Substitutions in a minibinder against a DUF192 protein

The starting design is a helical minibinder of 74 residues, set against a DUF192 domain-containing protein from Parolsenella. Every structure here is computed, and every verdict on binding is inferred from those structures without any measurement.

Target sequence: MRRVGGGGCERWARIEFDADAGLGRWGMRALVVTGFWGRLRGLLGTSRDDERAVPLLLVGCPSVHTLGMRYQLDVVLVDEGGLVLGSWRELPAGRVVRCAGARHALERPSCGEPWPVVGDRVELRNMWHVMGARDGQDE

Starting binder sequence: MSELARRTRRFLFREALKVLSPEEAEASLARFGPEQFEFLGRVSARWSERDRRLLARVALERALEDLARARRRQ

Structure prediction before any mutation:
């Protein structure tokens, strides 16, 4: 158990969007975070090498902070339909970002992979439980 | 609860009282347990006062939104 959360199985989502002016469809996996504490914590307390330093989808979260972070984050804020309202790459520590209308946030340790920009539509696909899916459906 | 956790809770409560009633402040902090207060105190030990206040404000805003949402659903 790497993250403080609601307990039970980790849930992952596939995040997809068109990248590079339509040159390709890109995707990543993000750990789904729905709890109040988990969303506030985010990646706080991790180093870039940490197993927990993975992309996070913060559900129902209209803002992101980088207070106390030891590395930069790429961040997008989307509305209910996945429209990107705000997009930041290499957001330094000590910041708080928000957008009117934001319903979810996606954050990752900054890297060179594609990242959505304002006006893109991000699709959230195949949210499913990972690890223990045999008989641990819901806890 | 550790002294660090108690101090951290007191700090967050004090920040909440600047804009909320005592009842609302208690409700927003109820989202945290002792372990969460301990963690926040530990990771923020060397933060500036500005950054600690910003974190408190972010936490407060989200807690109030969650409460408002829950009340609309019943």
């Amino acid at each position: 158990m790497r993250r403080v959360g609601g307990g039970g199985c980790e849930r992952w989502a596939r995040i997809e969007f068109d990248a590079d002016a339509g040159l390709g469809r890109w995707g990543m996996r993000a750990l789904v975070v729905t709890g109040f504490w988990g969303r506030l914590r985010g990646l706080l307390g991790t180093s870039r090498d940490d197993e927990r330093a993975v992309p996070l989808l913060l559900v129902g979260c209209p803002s992101v902070h980088t207070l106390g972070m030891r590395y930069q984050l790429d961040v997008v804020l989307v509305d209910e339909g996945g429209l990107v309202l705000g997009s930041w790459r290499e957001l330094p520590a000590g910041r708080v970002v928000r957008c009117a209308g934001a319903r979810h946030a996606l954050e990752r340790p900054s890297c060179g992979e594609p990242w959505p920009v304002v006006g893109d539509r991000v699709e959230l696909r195949n949210m499913w439980h990972v690890m223990g899916a045999r008989d641990g459906q819901d806890e | 609860m550790s002294e660090l956790a108690r101090r951290t809770r007191r700090f967050l409560f004090r920040e909440a009282l600047k804009v909320l009633s005592p009842e609302e402040a208690e409700a927003s902090l109820a989202r945290f347990g002792p372990e969460q207060f301990e963690f926040l105190g530990r990771v923020s030990a060397r933060w500036s006062e500005r950054d600690r206040r910003l974190l408190a404000r972010v936490a407060l805003e989200r807690a109030l939104e969650d409460l408002a949402r829950a009340r609309r659903r019943q």

The binder's Arg31, Phe32, Gln36, Phe39 and Leu40 gather around a target helix bearing Phe36 and Trp37. The binder's fourth helix runs past target Leu67, Val96 and Leu40, with binder Glu61 and Asp66 forming salt bridges to target Arg98 and Arg39. Each mutant is compared with the baseline, the best design so far, which is initially this one. Substitutions always refer to the binder.

1. Problem: In the fourth helix, Ala59 touches target Leu40, while Arg62 lies against target Cys61 and hydrogen-bonds to Ser63 and the Arg39 backbone. Does Ala59Ile/Arg62Leu improve predicted binding, or is it a liability? Solution: It improves predicted binding and becomes the baseline. Ile59 reaches target Phe36 as well as Leu40, and Leu62 nestles among Phe36, Arg39, Leu40 and Cys61. Covering this largely nonpolar patch probably outweighs the lost hydrogen bonds, though neither substitution can be credited alone.

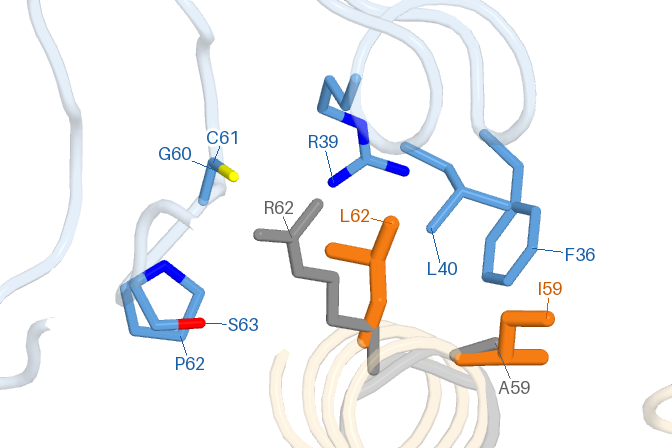
Arg62Leu and Ala59Ile near target Phe36, Arg39, Leu40 and Cys61, with old side chains gray, new ones orange and target residues blue. Dashes in these pictures mark polar contacts in a single prediction; some don't hold up in repeat predictions, and the text doesn't count them.

2. Problem: Gln36, in the third helix, rests on target Trp37, and Glu65, in the fourth, on target Pro62. Does Gln36Asn/Glu65Met outperform the baseline in modelled binding? Solution: No, it underperforms and is dropped. Asn36 still meets Trp37, and Met65 adds target Gly60 and Arg103 to Pro62. The wider contact does not explain the decline, and either substitution could be responsible.

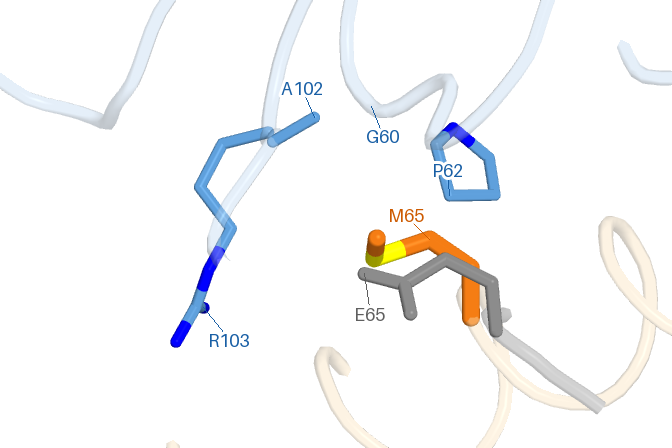
Glu65Met beside target Gly60, Pro62 and Arg103.

3. Problem: Asp66, in the fourth helix, pairs with target Arg39. How does Asp66Trp change predicted binding? Solution: It erodes it severely. Trp66 only grazes target Phe36 and Arg39, while binder Ile59 loses Phe36 and Leu62 loses Arg39 and Cys61. The bulky, uncharged ring gives up the salt bridge and seems to disturb the neighbouring packing.

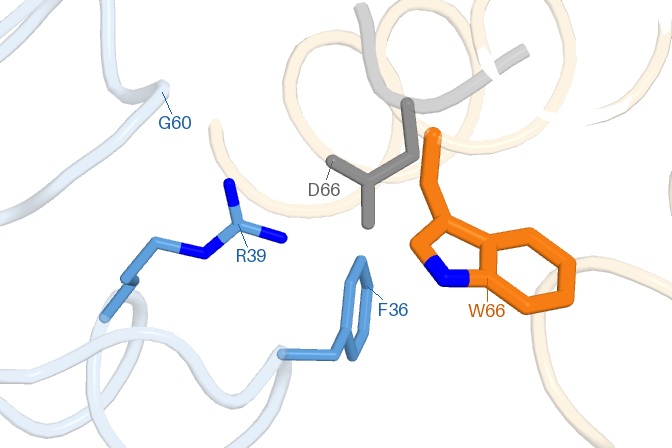
Asp66Trp with target Phe36, Arg39 and Gly60.

4. Problem: Asp51, early in the fourth helix, touches target Leu67, and Asp66 bridges to target Arg39. Is Asp51Trp/Asp66Glu a predicted improvement? Solution: No, a large regression. Trp51 extends to target Ala93 and Gly94, and Glu66 keeps the bridge while adding Phe36, but binder Leu62 loses target Cys61. The larger side chains may shift the helix out of its best fit.

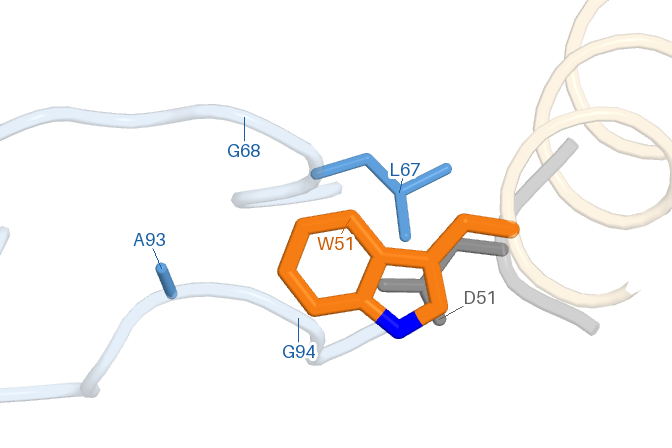
Asp51Trp near target Leu67, Ala93 and Gly94.

5. Problem: Asp66Glu alone lengthens the acid that pairs with target Arg39. Does it help or hurt in the model? Solution: It is a liability for predicted binding. Glu66 retains the salt bridge and leans on target Phe36 and Arg39, so charge alone is not enough, and the shorter aspartate probably fits better. The loss is smaller than in mutant 4, suggesting that Trp51 adds harm there.

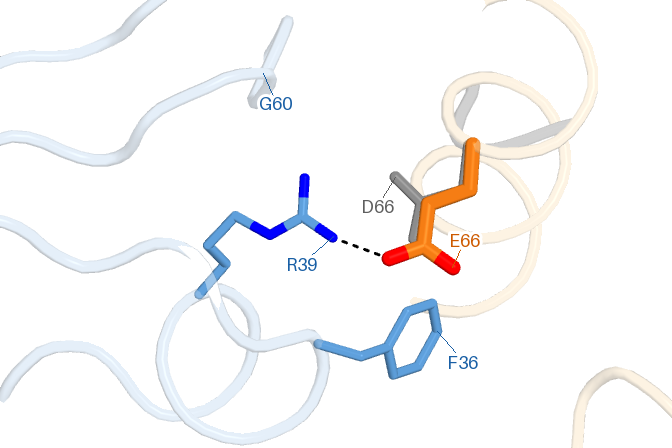
Asp66Glu next to target Phe36 and Arg39.

6. Problem: Glu61, midway along the fourth helix, forms a salt bridge with target Arg98. Is Glu61Tyr expected to bind better than the baseline? Solution: No, it underperforms. Tyr61 lies against Arg98, and binder Val58 gains target Leu40. An aromatic ring can associate with arginine, but here it appears a poor exchange for an opposite charge.

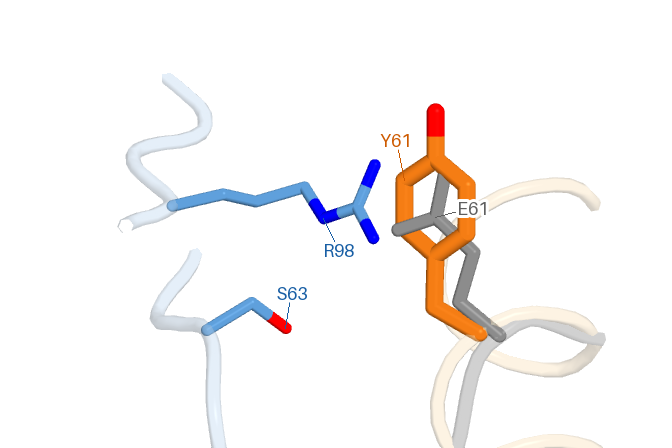
Glu61Tyr with target Ser63 and Arg98.

7. Problem: Leu55, in the fourth helix, brushes target Leu40 and Leu67, and Glu61 pairs with target Arg98. What does Leu55Lys/Glu61Phe do to computed binding? Solution: It erodes it sharply, and the mutant cannot be placed reliably on the target. Putting a charge beside leucines and removing a salt bridge are both plausible causes, but there are no dependable contacts to check.

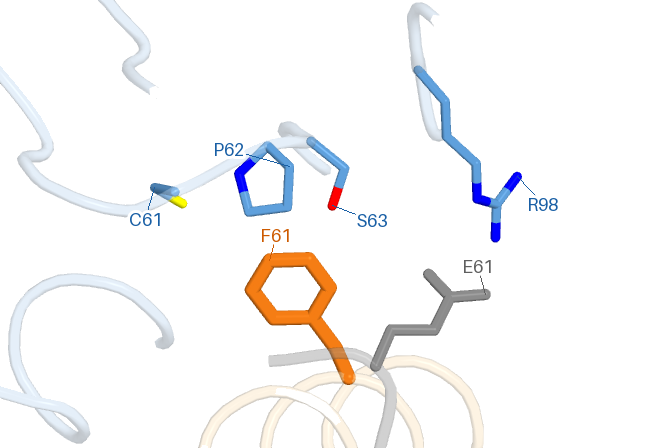
Glu61Phe near target Ser63 and Arg98, with the mutant laid onto the earlier design's pose.

8. Problem: Gln36 sits against target Trp37. Does Gln36Tyr represent an improvement in predicted binding? Solution: No, a large regression. Tyr36 still touches Trp37, but binder Arg31 loses target Phe36 and binder Phe32 loses target Leu40. The ring may be too bulky for its neighbours to stay seated on the target helix.

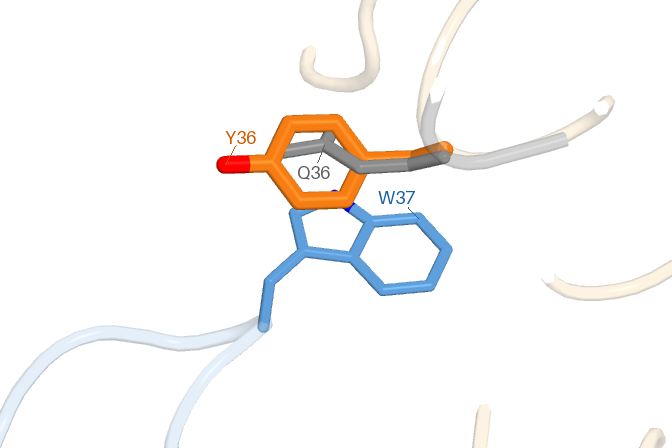
Gln36Tyr beside target Trp37.

9. Problem: Leu55 lightly touches target Leu40 and Leu67, and Leu62 sits among target Phe36, Arg39, Leu40 and Cys61. Is Leu55Asn/Leu62Asp an asset or a liability for modelled binding? Solution: It is a serious liability, and no trustworthy binding arrangement emerges. Short polar side chains probably suit these greasy surroundings poorly, though their separate effects are unknown.

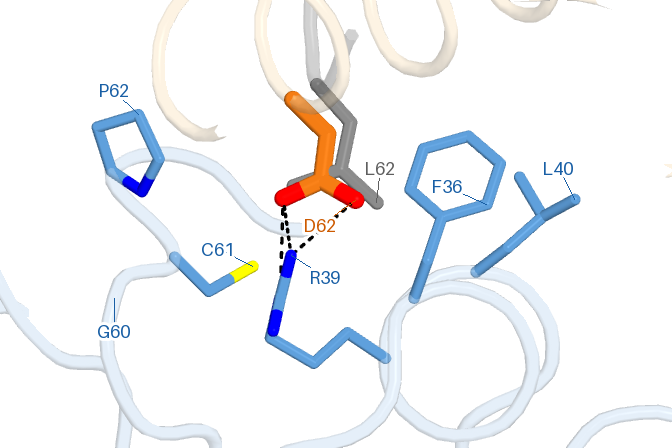
Leu62Asp with target Phe36, Arg39, Leu40 and Cys61.

10. Problem: Phe39, in the third helix, contacts target Trp37, Arg41 and Leu44. Does Phe39Tyr outperform the baseline in predicted binding? Solution: No, it falls short. Tyr39 keeps only Trp37. The added hydroxyl likely needs room or a polar partner, moving the ring away from Arg41 and Leu44.

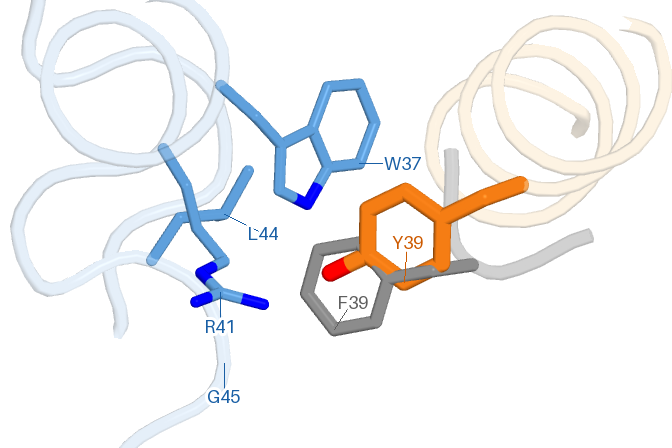
Phe39Tyr near target Trp37, Arg41 and Leu44.

11. Problem: Arg31, in the second helix, lies on target Phe36, and Arg57, in the fourth, skims target Arg98. How does Arg31Ile/Arg57Lys change expected binding? Solution: It erodes it. Ile31 still meets Phe36, Lys57 has no lasting target contact, and binder Leu62 loses target Cys61. A short, branched side chain may cover Phe36 less well than arginine, but this pair cannot settle the cause.

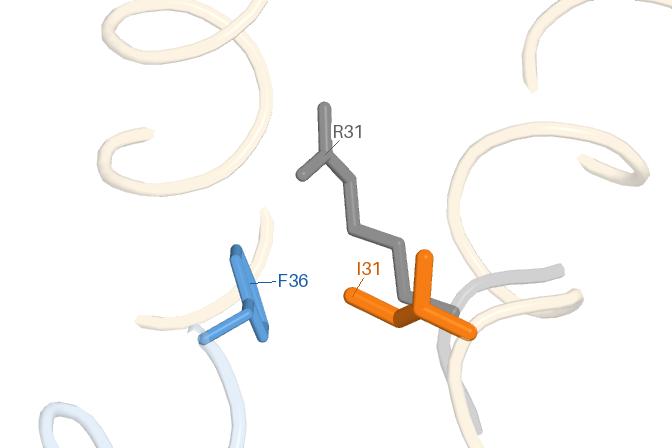
Arg31Ile against target Phe36.

12. Problem: Leu62 contacts target Phe36, Arg39, Leu40 and Cys61. Is its isomer, in Leu62Ile, a predicted improvement? Solution: No, a regression. Ile62 keeps the same partners, binder Leu55 settles onto target Leu67, and binder Glu61 gains a hydrogen bond to target Ser63, but binder Val43 loses target Leu44. Shape seems to matter here, with branching next to the backbone perhaps nudging the helix.

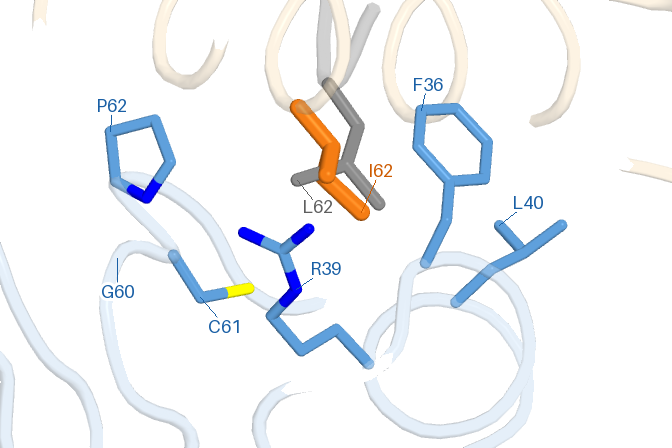
Leu62Ile among target Phe36, Arg39, Leu40 and Cys61.

13. Problem: Asp51 rests on target Leu67. Does Asp51Thr improve modelled binding, or is it a liability? Solution: Neither; it is about neutral, so Asp51 stays. Thr51 makes only a glancing contact with Leu67. The position appears to need neither the charge nor firm packing, although mutant 4 cautions against bulk.

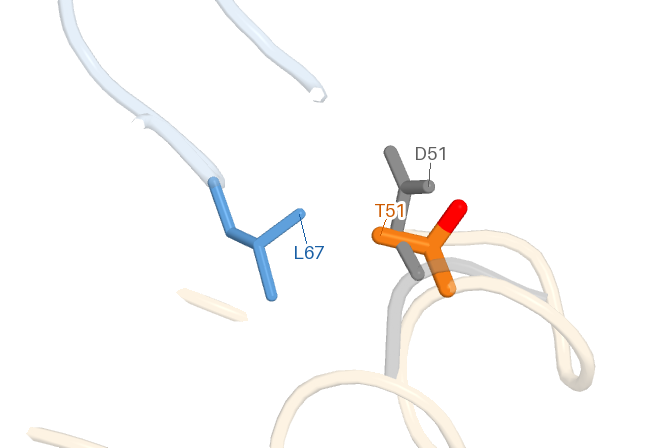
Asp51Thr beside target Leu67.

14. Problem: Arg57 just reaches target Arg98. Does Arg57Lys alone outperform the baseline in computed binding? Solution: No, they perform alike, and Arg57 stays. Lys57 makes no persistent contact, as suits a position at the edge of the interface. This points to Arg31Ile as the likelier cause of the loss in mutant 11.

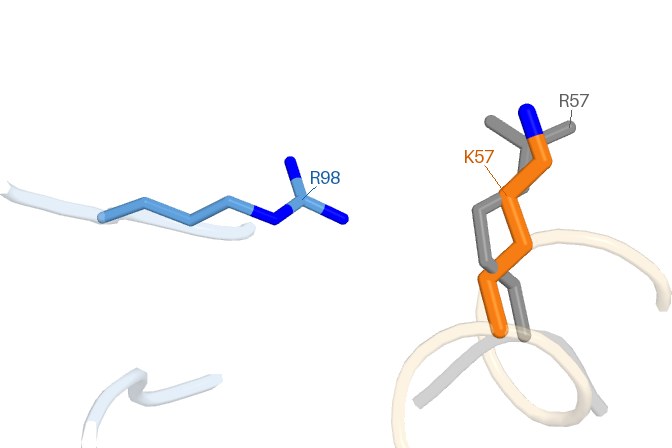
Arg57Lys near target Arg98.

15. Problem: Arg31 touches target Phe36, and Glu61 bridges to target Arg98. What does Arg31Glu/Glu61Asp do to predicted binding? Solution: It erodes it. Glu31 touches target Arg3 and Phe36 and hydrogen-bonds to the Phe36 backbone, while Asp61 keeps the bridge and bonds to Ser63. Binder Leu54 and Glu65 also gain target Val96 and Gly60, respectively. These gains leave the decline unexplained, and neither substitution is isolated.

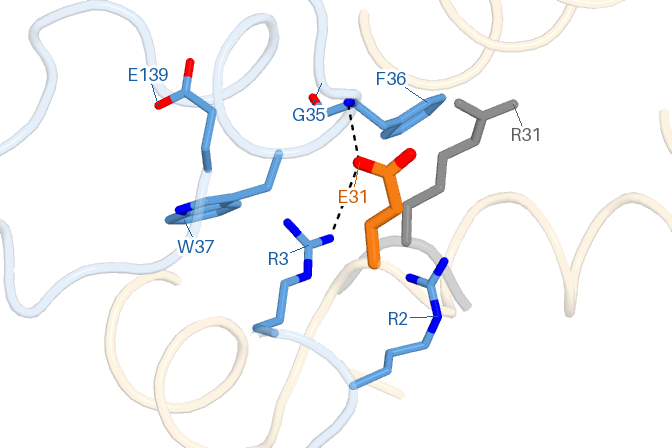
Arg31Glu near target Arg3, Phe36 and Trp37, with the old binder laid onto the new pose.

16. Problem: Ser28, in the second helix, has no regular contact with the target. Does Ser28Val represent an improvement in predicted binding? Solution: Yes, an improvement, and it becomes the baseline. Val28 also stays clear of the target, and binder Ile59 loses target Phe36, so the contacts do not account for the gain. Valine may steady the binder's own fold, but that is conjecture.

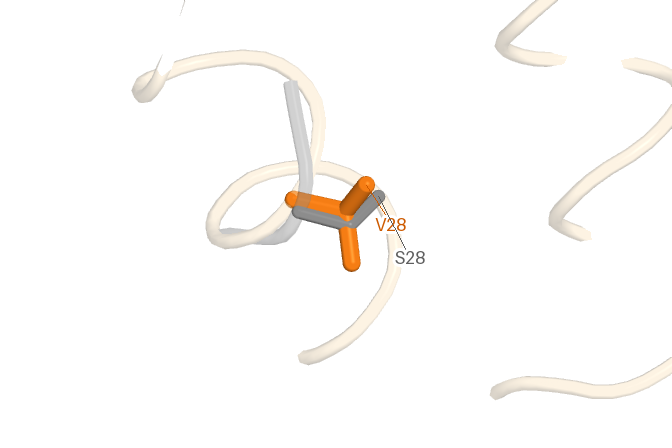
Ser28Val, with no target residue close enough to be drawn.

17. Problem: Leu55 is only loosely in touch with target Leu40 and Leu67. Is Leu55Phe expected to help binding or hinder it? Solution: It is a liability. Phe55 presses on target Leu40, His65 and Leu67, yet the fuller contact brings no reward. Together with the lysine and asparagine mutants, this hints that the site prefers a medium-sized nonpolar side chain.

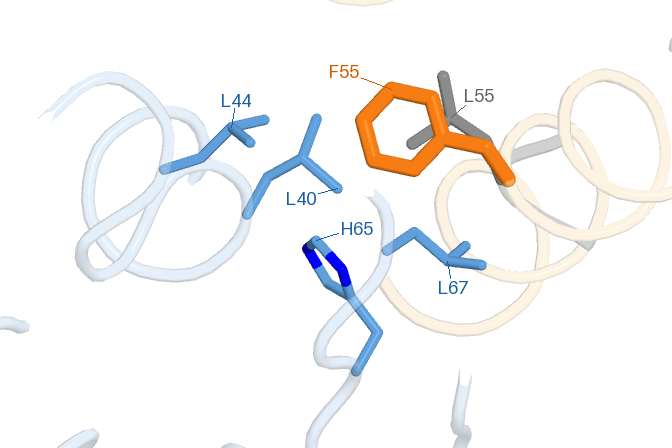
Leu55Phe among target Leu40, His65 and Leu67.

18. Problem: Arg57 holds its positive charge close to that of target Arg98. Does Arg57Glu outperform the baseline in modelled binding? Solution: No, they perform alike, and the baseline stands. Glu57 turns the like-charge pairing into a salt bridge. That may add little because the position is peripheral and binder Glu61 already partners Arg98.

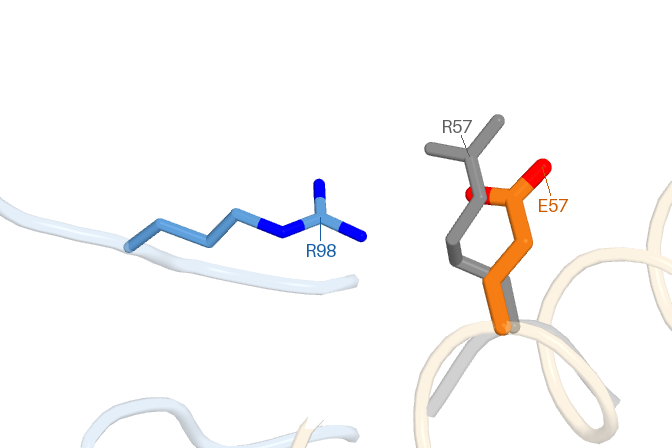
Arg57Glu beside target Arg98.

19. Problem: Asp66 still pairs with target Arg39. How does Asp66Leu change predicted binding? Solution: It erodes it greatly. Leu66 touches target Phe36 but forms no bridge, binder Leu62 loses target Cys61, and binder Arg69 loses target Gly60. With the tryptophan and glutamate results, this suggests that the site needs both a negative charge and a short side chain.

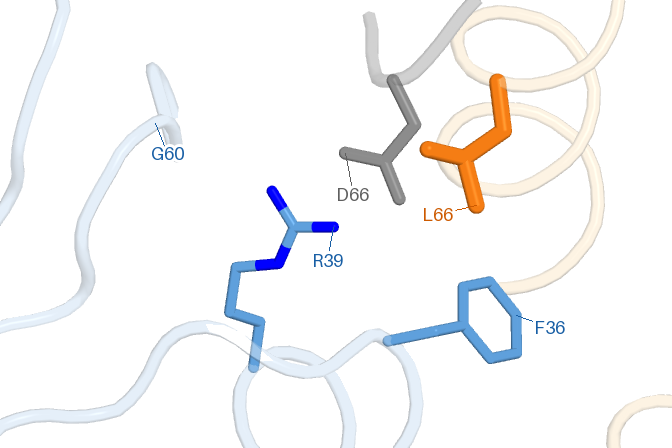
Asp66Leu with target Phe36, Arg39 and Gly60.

The best design is mutant 16, which carries Ser28Val/Ala59Ile/Arg62Leu. It is predicted to bind far better than the starting design, and its interface is modelled with confidence.

Final binder sequence: MSELARRTRRFLFREALKVLSPEEAEAVLARFGPEQFEFLGRVSARWSERDRRLLARVILELALEDLARARRRQ

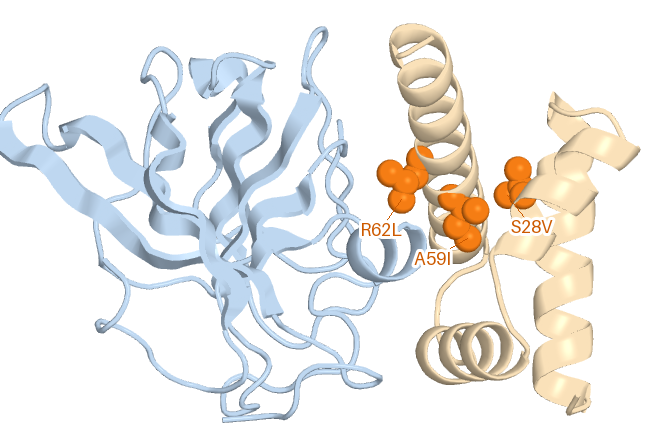
The final complex, with the target pale blue, the binder pale orange and side chains that differ from the start as orange spheres.

The predictions favor a closely fitted nonpolar core on the target's Phe36, Trp37, Leu40 and Leu44. Binder Ile59 and Leu62, gained together, cover part of it, and leucine beats isoleucine at 62. Phe39 does better than tyrosine, Leu55 better than phenylalanine, and Gln36 and Arg31 are best retained. Binder Phe32, Leu40, Val43, Trp47, Leu54 and Val58 extend the nonpolar contact as far as target Leu67 and Val96, though none is varied here. Away from the interface, valine is favored over serine at binder position 28.

Beside the core, the predictions favor acids facing the target's arginines: a short aspartate at binder position 66 for Arg39, and glutamate at 61 for Arg98. Binder position 57 accepts either charge, and 51 accepts aspartate or threonine. They disfavor aromatic rings at 36, 55, 61 and 66, and probably also bulk at 51 and polar side chains at 55 and 62. Extra contacts alone are a poor guide, since several mutants touch more of the target yet are predicted to bind less well.